# A minibinder for a GntR family regulator

A phenylalanine sits midway along a helix of the target, with arginines, a glutamine and a leucine on the neighbouring turns. The target is a GntR family transcriptional regulator from Acidobacteriaceae, and the starting binder is a helical protein of 73 residues.

Target sequence: MTHSLNKRKETVAIDCTMDRESFVPLYLQIKSWLLSKIEAGQLSQGDVIPSETQFTSALRVSRGTVRQALFELRLEGYLVRKKGLGTFIGLSDSNMLRDSRC

Starting binder: HKKKKLSKKELAKVIKKAIKLYLKALRAGKKGDEDKQSYYFDKLMDVVDENELDEEEMKIFRIALKIYKALNQ

The predicted pose of the binder on its target:
Amino acid sequence: MTHSLNKRKETVAIDCTMDRESFVPLYLQIKSWLLSKIEAGQLSQGDVIPSETQFTSALRVSRGTVRQALFELRLEGYLVRKKGLGTFIGLSDSNMLRDSRC
Amino acid sequence: HKKKKLSKKELAKVIKKAIKLYLKALRAGKKGDEDKQSYYFDKLMDVVDENELDEEEMKIFRIALKIYKALNQ
């Protein structure tokens, strides 16, 4: 049992809405949302982010769109993937990793 | 026995394949073909996962990807 019950869900709720009329591709909208959560302090170093399935279910986007967003954030140094455990906020010197803007 | 470690030649083939998939995804995106873009990113992630690239191998991939991207602009 357990009295504690709430599912201690360790990550933020996916509360964004995709703007399908925008010129901004969906994967960039997902990237921007995650970065905004980091900037706002709602996701901090070591926190787990929502899973790919949680993103696809909540936003109704393809798995590839989610994978593109998360993969690019990994390349930019914001996320670290740990096999079998999920994807986490890395925050290791993201300023040093922003030298490429394109 | 330890996991199947990729030889240098095998790692180079895997990284080259991954880079080509990434570039195909970028080109599909420039043409507005989101379905192909997503498909190529799925294939890219499958290649990474199937070969069980460790942290050092992923770092090599990241560096190689930056180089290929710069040369193919």
């Amino acid at each position: 049992m357990t009295h504690s019950l709430n599912k201690r869900k360790e990550t933020v709720a996916i509360d964004c809405t995709m703007d399908r009329e925008s010129f901004v591709p969906l994967y960039l909208q997902i990237k921007s949302w995650l970065l905004s959560k980091i900037e706002a302090g709602q996701l901090s170093q070591g926190d787990v982010i929502p899973s790919e399935t949680q993103f696809t279910s909540a936003l109704r986007v393809s798995r590839g769109t989610v994978r593109q967003a998360l993969f690019e954030l990994r390349l930019e140094g914001y996320l670290v993937r740990k096999k079998g455990l999920g994807t986490f906020i890395g925050l290791s010197d993201s300023n040093m990793l922003r030298d490429s803007r394109c | 026995h330890k996991k199947k470690k990729l030889s240098k030649k095998e790692l180079a083939k895997v990284i080259k394949k991954a880079i080509k998939l990434y570039l195909k995804a970028l080109r599909a995106g420039k043409k507005g073909d989101e379905d192909k873009q997503s498909y190529y990113f799925d294939k890219l992630m499958d290649v990474v996962d199937e070969n069980e690239l460790d942290e050092e191998e992923m770092k090599i991939f990241r560096i190689a990807l930056k180089i290929y991207k710069a040369l193919n602009q």

All structures and effects here are computed, and none has been confirmed by experiment.

That phenylalanine is the target's F71, and binder residues Y22, L44, M45 and F61 pack against it. Binder D42 forms salt bridges with the target's R63 and R67, and binder D49 with its R81. Each mutant is compared with the parent, the best design so far, and changes always refer to the binder.

## Helix 2 and the loop that follows

Once the E52A and L53F variant is adopted, the binder is predicted to bind about as before. E52 only grazes the target's K83, and alanine gives that up, while F53 just reaches the target's R74. These loop positions appear peripheral, and the parent stays.

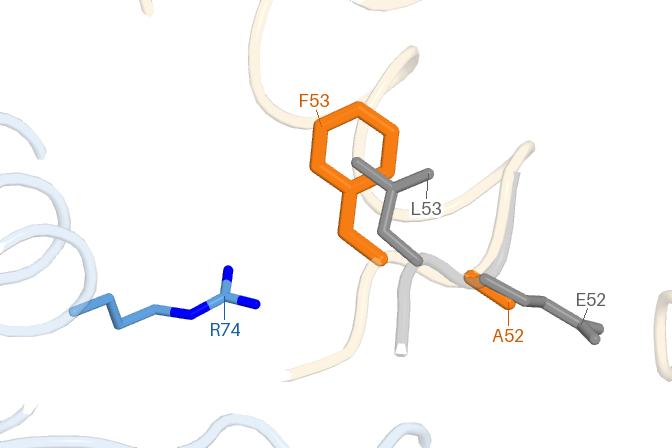
E52A and L53F near target R74, with the old binder overlaid on the new pose; old side chains are gray, new ones orange and target residues blue. Here and below, any dashes link polar atoms that lie close in one sampled model; the discussion ignores those that don't recur across predictions.

The F41Y and D49F changes seem to hurt predicted binding. In the parent, F41 packs against the target's Q68 and D49 pairs with its R81. Phenylalanine cannot make that salt bridge, a plausible cost, but the mutant has no reliable pose to inspect. Neither change is kept.

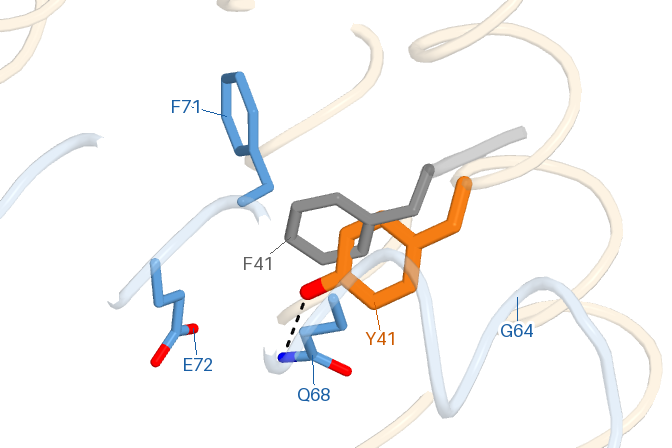
F41Y with target G64, Q68, F71 and E72.

Assuming the binder acquires E34D and E52Y, the complex is expected to be about as stable as before. Unlike the glutamate, D34 packs against and hydrogen-bonds to the target's S62, and binder F41 gains contact with target F71. Y52 finds no lasting partner. The added contacts bring no clear benefit, and the parent stands.

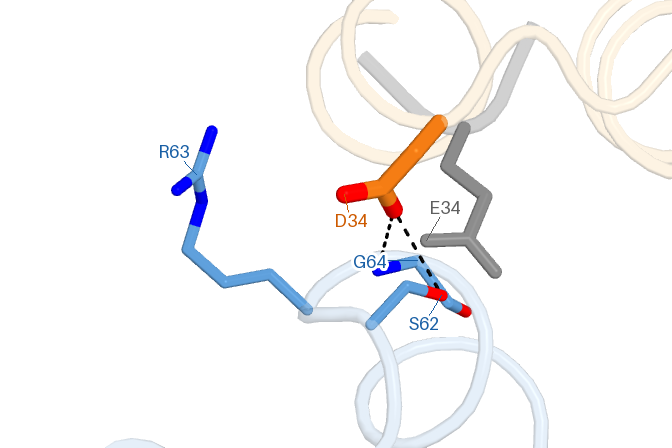
E34D with target S62, R63 and G64, the old binder overlaid on the new pose.

## Both ends of the target helix

For S38N with R62M, the predicted binding outlook is likely positive. S38 only brushes the target's G64, whereas N38 packs against its R63, and binder F41 now rests on that glycine. M62 keeps the arginine's contact with target L75, and an uncharged, greasy side chain may suit a leucine better. This mutant becomes the parent.

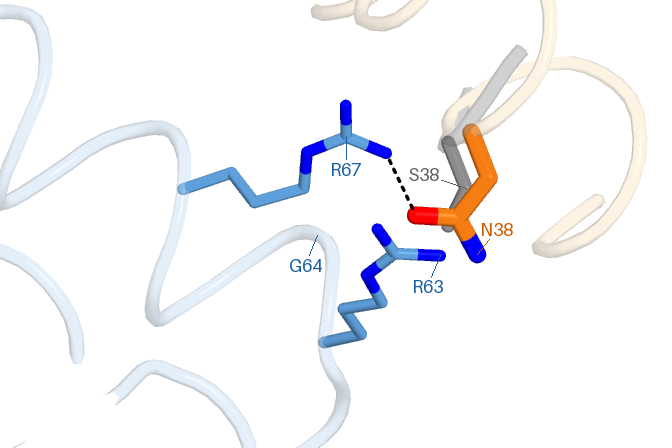
S38N with target R63, G64 and R67, the old binder overlaid on the new pose.

For the Y39K and E55V variant, the computed strength of binding grows. Position 39 has no lasting target contact before or after. V55 gives up the glutamate's faint touch on target S94 and N95, and binder N38 leaves target R63. These contacts do not explain the gain, but both changes carry forward.

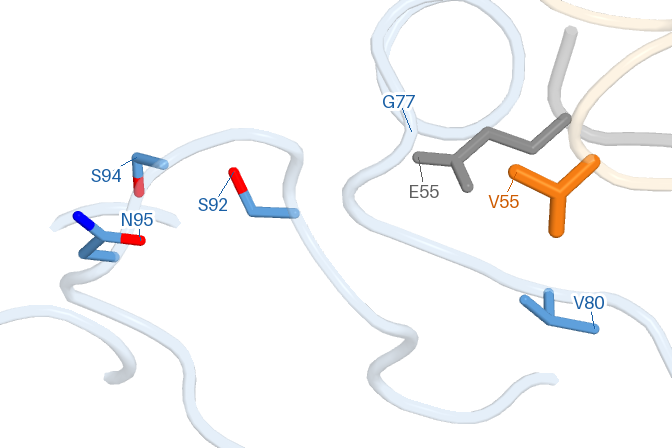
E55V with target G77, V80, S92, S94 and N95.

Once the G29K and V55Q variant is adopted, the binder is predicted to bind much more loosely. Neither old residue holds a steady target contact. K29 now hydrogen-bonds to the target's Q68 and Q55 skims its L91 and D93, but binder N38 loses a hydrogen bond that it makes to target R67 in the parent. A long lysine in place of glycine may disturb the fit. Both changes are dropped.

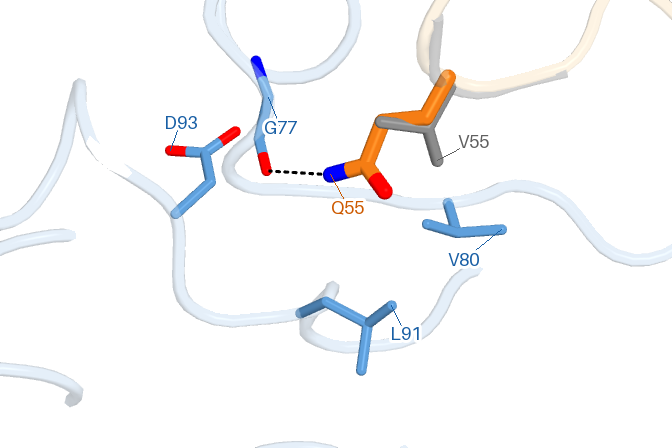
V55Q with target G77, V80, L91 and D93.

## Around the target's F71 and Q68

The M58W and M62V changes seem to weaken modelled binding. M58 spans the target's F71, R74 and L75, but tryptophan misses F71. The shorter V62 keeps target L75 and loses the methionine's contact with E76. Flexible methionines may follow this surface better, and the parent retains them.

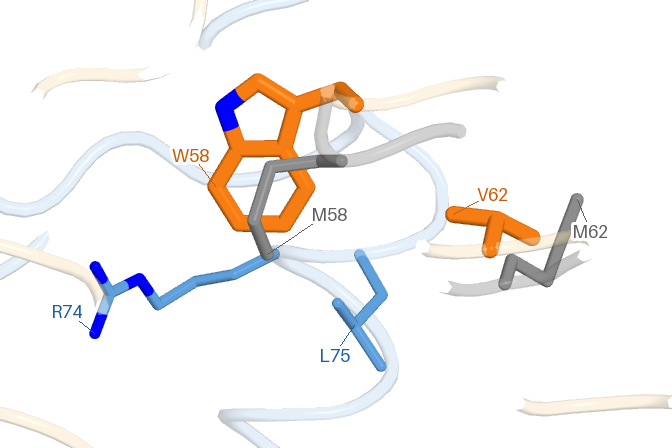
M58W and M62V with target R74 and L75, the old binder overlaid on the new pose.

Assuming the binder acquires F41I and D42E, the complex is expected to be far less stable. F41 covers the target's G64, R67 and Q68, while isoleucine reaches only R67. E42 preserves the salt bridge to that arginine. Binder L26 also loses target Q68, and binder M58 loses target F71. Reduced packing is the likelier cause, and the parent stays.

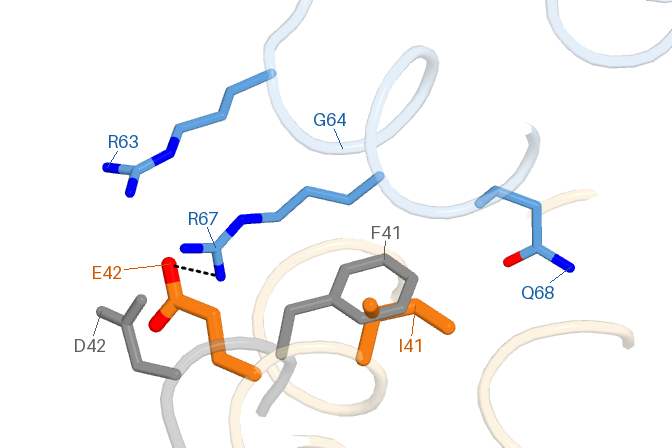
F41I and D42E with target R63, G64, R67 and Q68.

For L26E with V55M, the predicted outlook is strongly negative. The parent's L26 packs against target Q68, and its V55 has no regular partner. Placing a charge at a packing position could be costly, though the mutant's pose is too uncertain to tell. It is set aside.

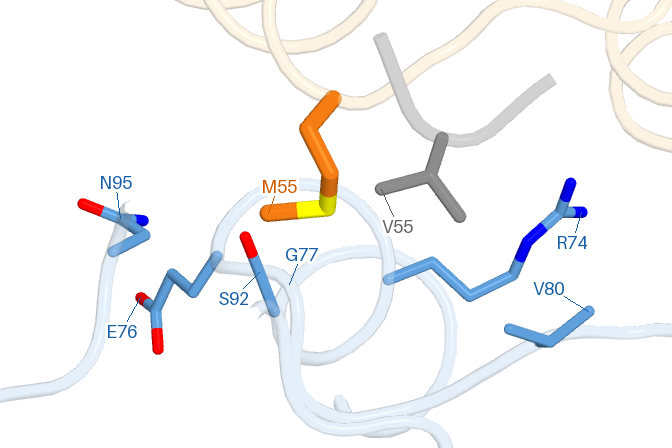
V55M with target R74, E76, G77, V80, S92 and N95.

## The target's G64 and the far rim

For the Q37E and V55Q variant, predicted binding strengthens. E37 packs against the target's G64 as the glutamine does, and its charge may suit the start of a helix bearing R63 and R67. Q55 adds light contact with target G77, V80 and L91. This is the new parent, and its tolerance of Q55 points to G29K as the likelier problem earlier.

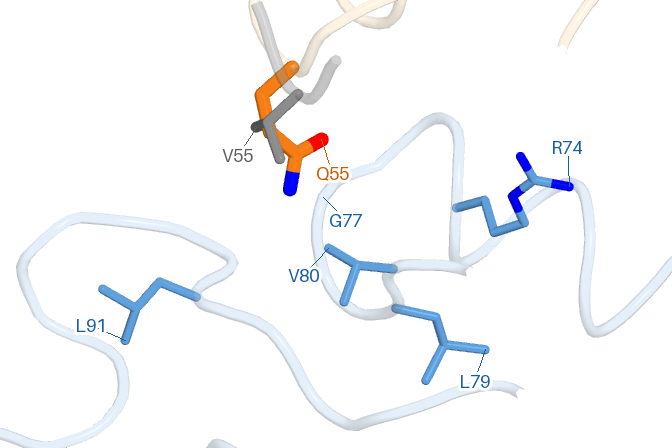
V55Q with target R74, G77, L79, V80 and L91.

Once the L26M and F41Y variant is adopted, the binder is predicted to bind more loosely. M26 only grazes the target's Q68, where leucine packs. Y41 keeps target R67 and Q68 but loses G64, so its extra hydroxyl may fit poorly here. The parent is unchanged.

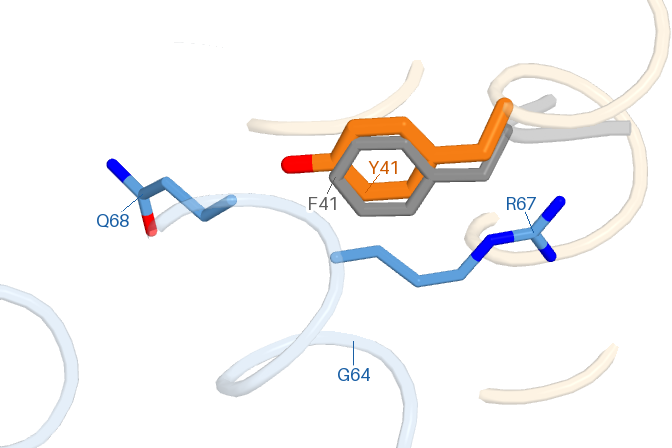
F41Y with target G64, R67 and Q68.

The N38S and Q55E changes seem to hurt predicted binding badly. N38 makes side-chain and backbone hydrogen bonds with the target's R67, whereas serine turns to its S62 and G64. E55 loses the rim contacts, and the pose shifts. Binder E37 gains target Q68 and binder F41 gains target F71, but binder Y22 leaves target F71 and E72, and binder L26 leaves Q68. The mutant is discarded.

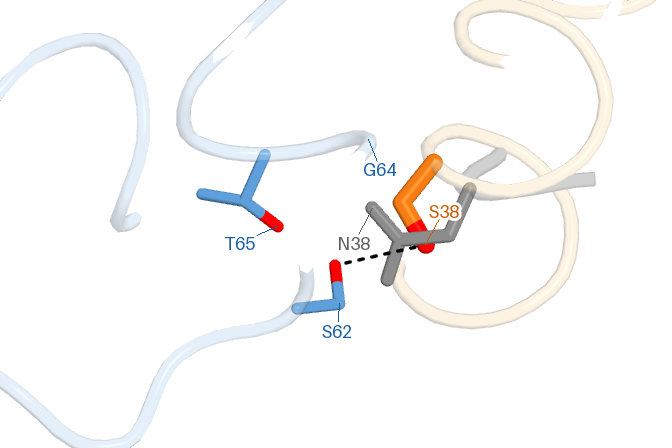
N38S with target S62, G64 and T65, the old binder overlaid on the new pose.

## Beside the target's R67 and L75

Assuming the binder acquires N38F and L65I, the complex is expected to be much less stable. Phenylalanine lacks the amide that N38 offers the target's R67, while binder L65 only brushes target L75. Position 38 is thus the stronger suspect, though no dependable pose emerges. The parent stays.

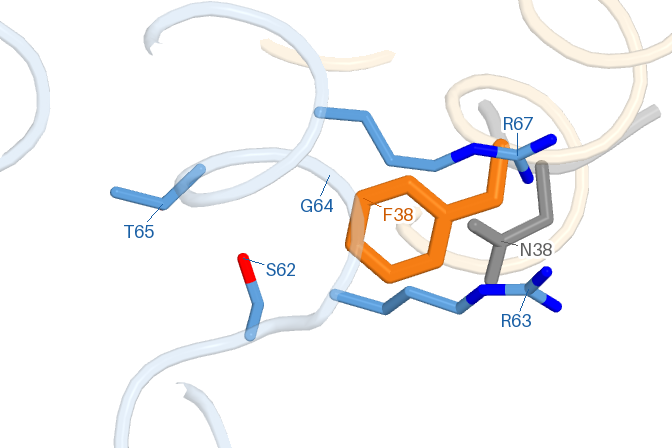
N38F with target S62, R63, G64, T65 and R67, the mutant overlaid on the parent's pose.

For E37Q with N38S, the computed outlook is strongly negative. Both restore starting residues. Q37 trades packing on the target's G64 for a faint touch on Q68, and S38 only skims its R63 and R67, without the asparagine's hydrogen bonds. Binder F41 moves from target G64 to F71, which binder M58 loses. E37 and N38 may seat helix 2 together, and both remain.

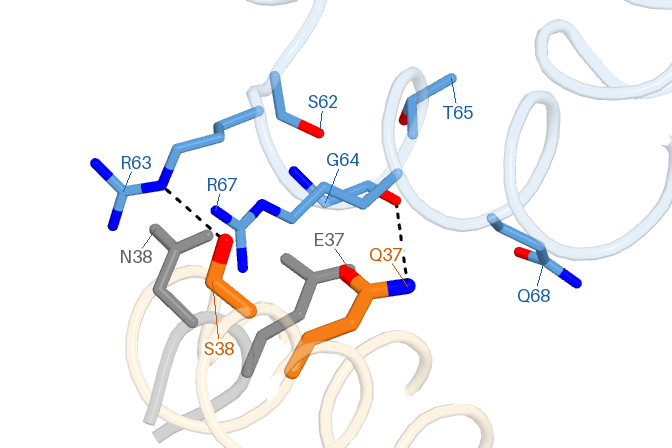
E37Q and N38S with target S62, R63, G64, T65, R67 and Q68.

For the E37Y and V48Y variant, predicted binding strength shrinks sharply. The parent's E37 rests on target G64 and its V48 on target F71. Tyrosine may be too bulky at either spot, but no credible pose is available to show this. Neither change is kept.

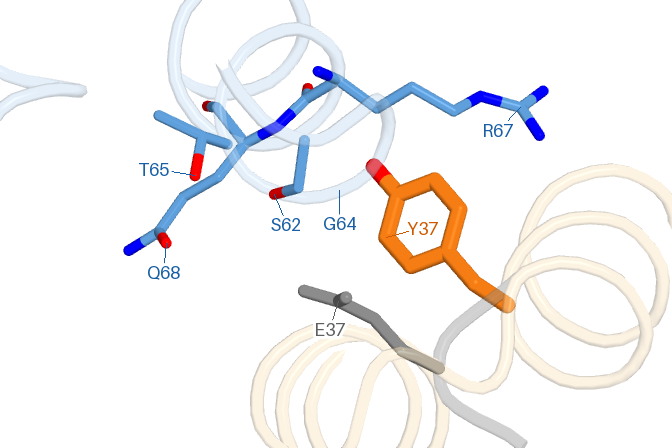
E37Y with target S62, G64, T65, R67 and Q68.

## Helix 3 and the edges of the site

Once the M58F and F61L variant is adopted, the binder is predicted to bind far more loosely. F58 keeps the target's L75 but loses F71 and R74, and L61 gives up the phenylalanine's packing on target F71 and L75. Binder L65 reaches F71, apparently too little to repair the hydrophobic core, and binder N38 loses a hydrogen bond to target R67. The parent stands.

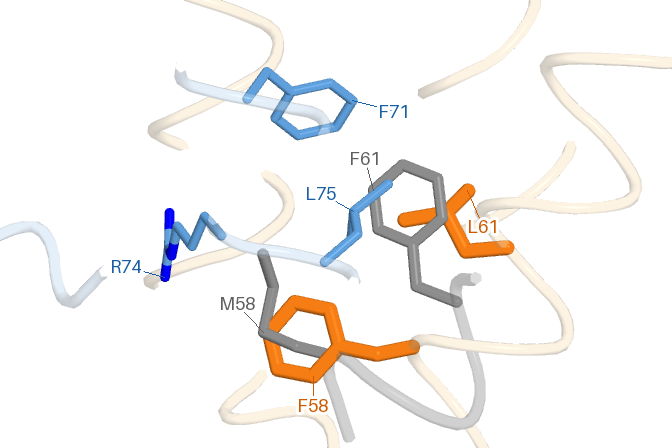
M58F and F61L with target F71, R74 and L75.

The E37R and Q55M changes seem to hurt modelled binding severely. R37 leaves the target's G64 to hydrogen-bond with its T65 and Q68, and M55 turns light rim contact into packing on target G90, L91 and S92. However, binder N38 loses a hydrogen bond to target R67, and binder F41 loses target G64. A positive charge near the target's arginines may unseat this end of the binder. Both changes are dropped.

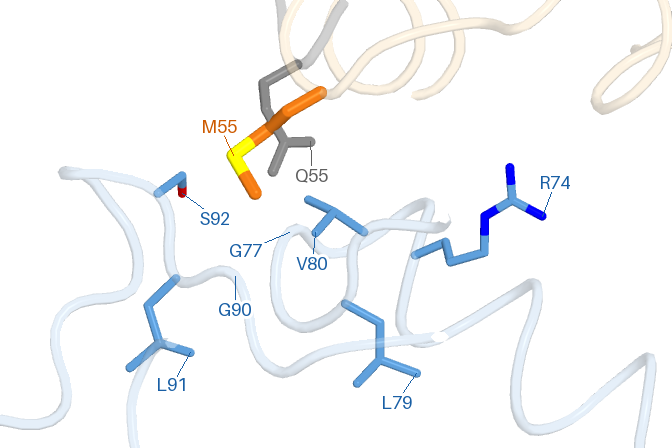
Q55M with target R74, G77, V80, G90, L91 and S92.

## The whole interface

The best design is the Q37E and V55Q mutant, which differs from the start by Q37E, S38N, Y39K, E55Q and R62M. It is predicted to bind far better than the starting binder, with a confidently modelled interface.

Final binder: HKKKKLSKKELAKVIKKAIKLYLKALRAGKKGDEDKENKYFDKLMDVVDENELDQEEMKIFMIALKIYKALNQ

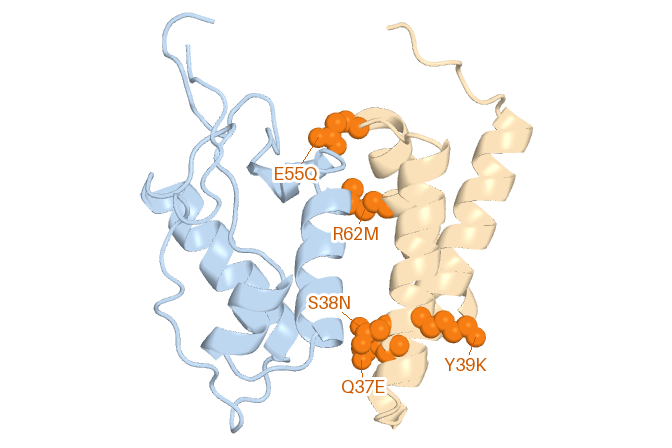
The final complex, with the target pale blue, the binder pale orange and side chains that differ from the start as orange spheres.

Because the changes come in pairs, single-position preferences remain inferences. The predictions favor a hydrophobic cover over the target's F71 and L75, built from binder Y22, L44, M45, V48, M58, F61 and M62, with flexible methionines at 58 and 62 and an aromatic ring at 61. Binder Y22 also hydrogen-bonds to target E72.

Toward the target's G64, R67 and Q68, the predictions favor glutamate at binder position 37, a hydrogen-bonding asparagine at 38, phenylalanine at 41 and leucine at 26. Acidic side chains complete the interface, with binder D42 paired to target R67 and binder D49 to target R74 and R81. At the rim, neutral glutamine fits binder position 55, and loop positions 52 and 53 appear tolerant.

The predictions argue against bulky rings at binder positions 37, 38, 48 and 58, positive charge at 29 or 37, and negative charge at 26. Above all, they disfavor buying new contacts at the edge with the hydrogen bonding to target R67 or the packing around target F71.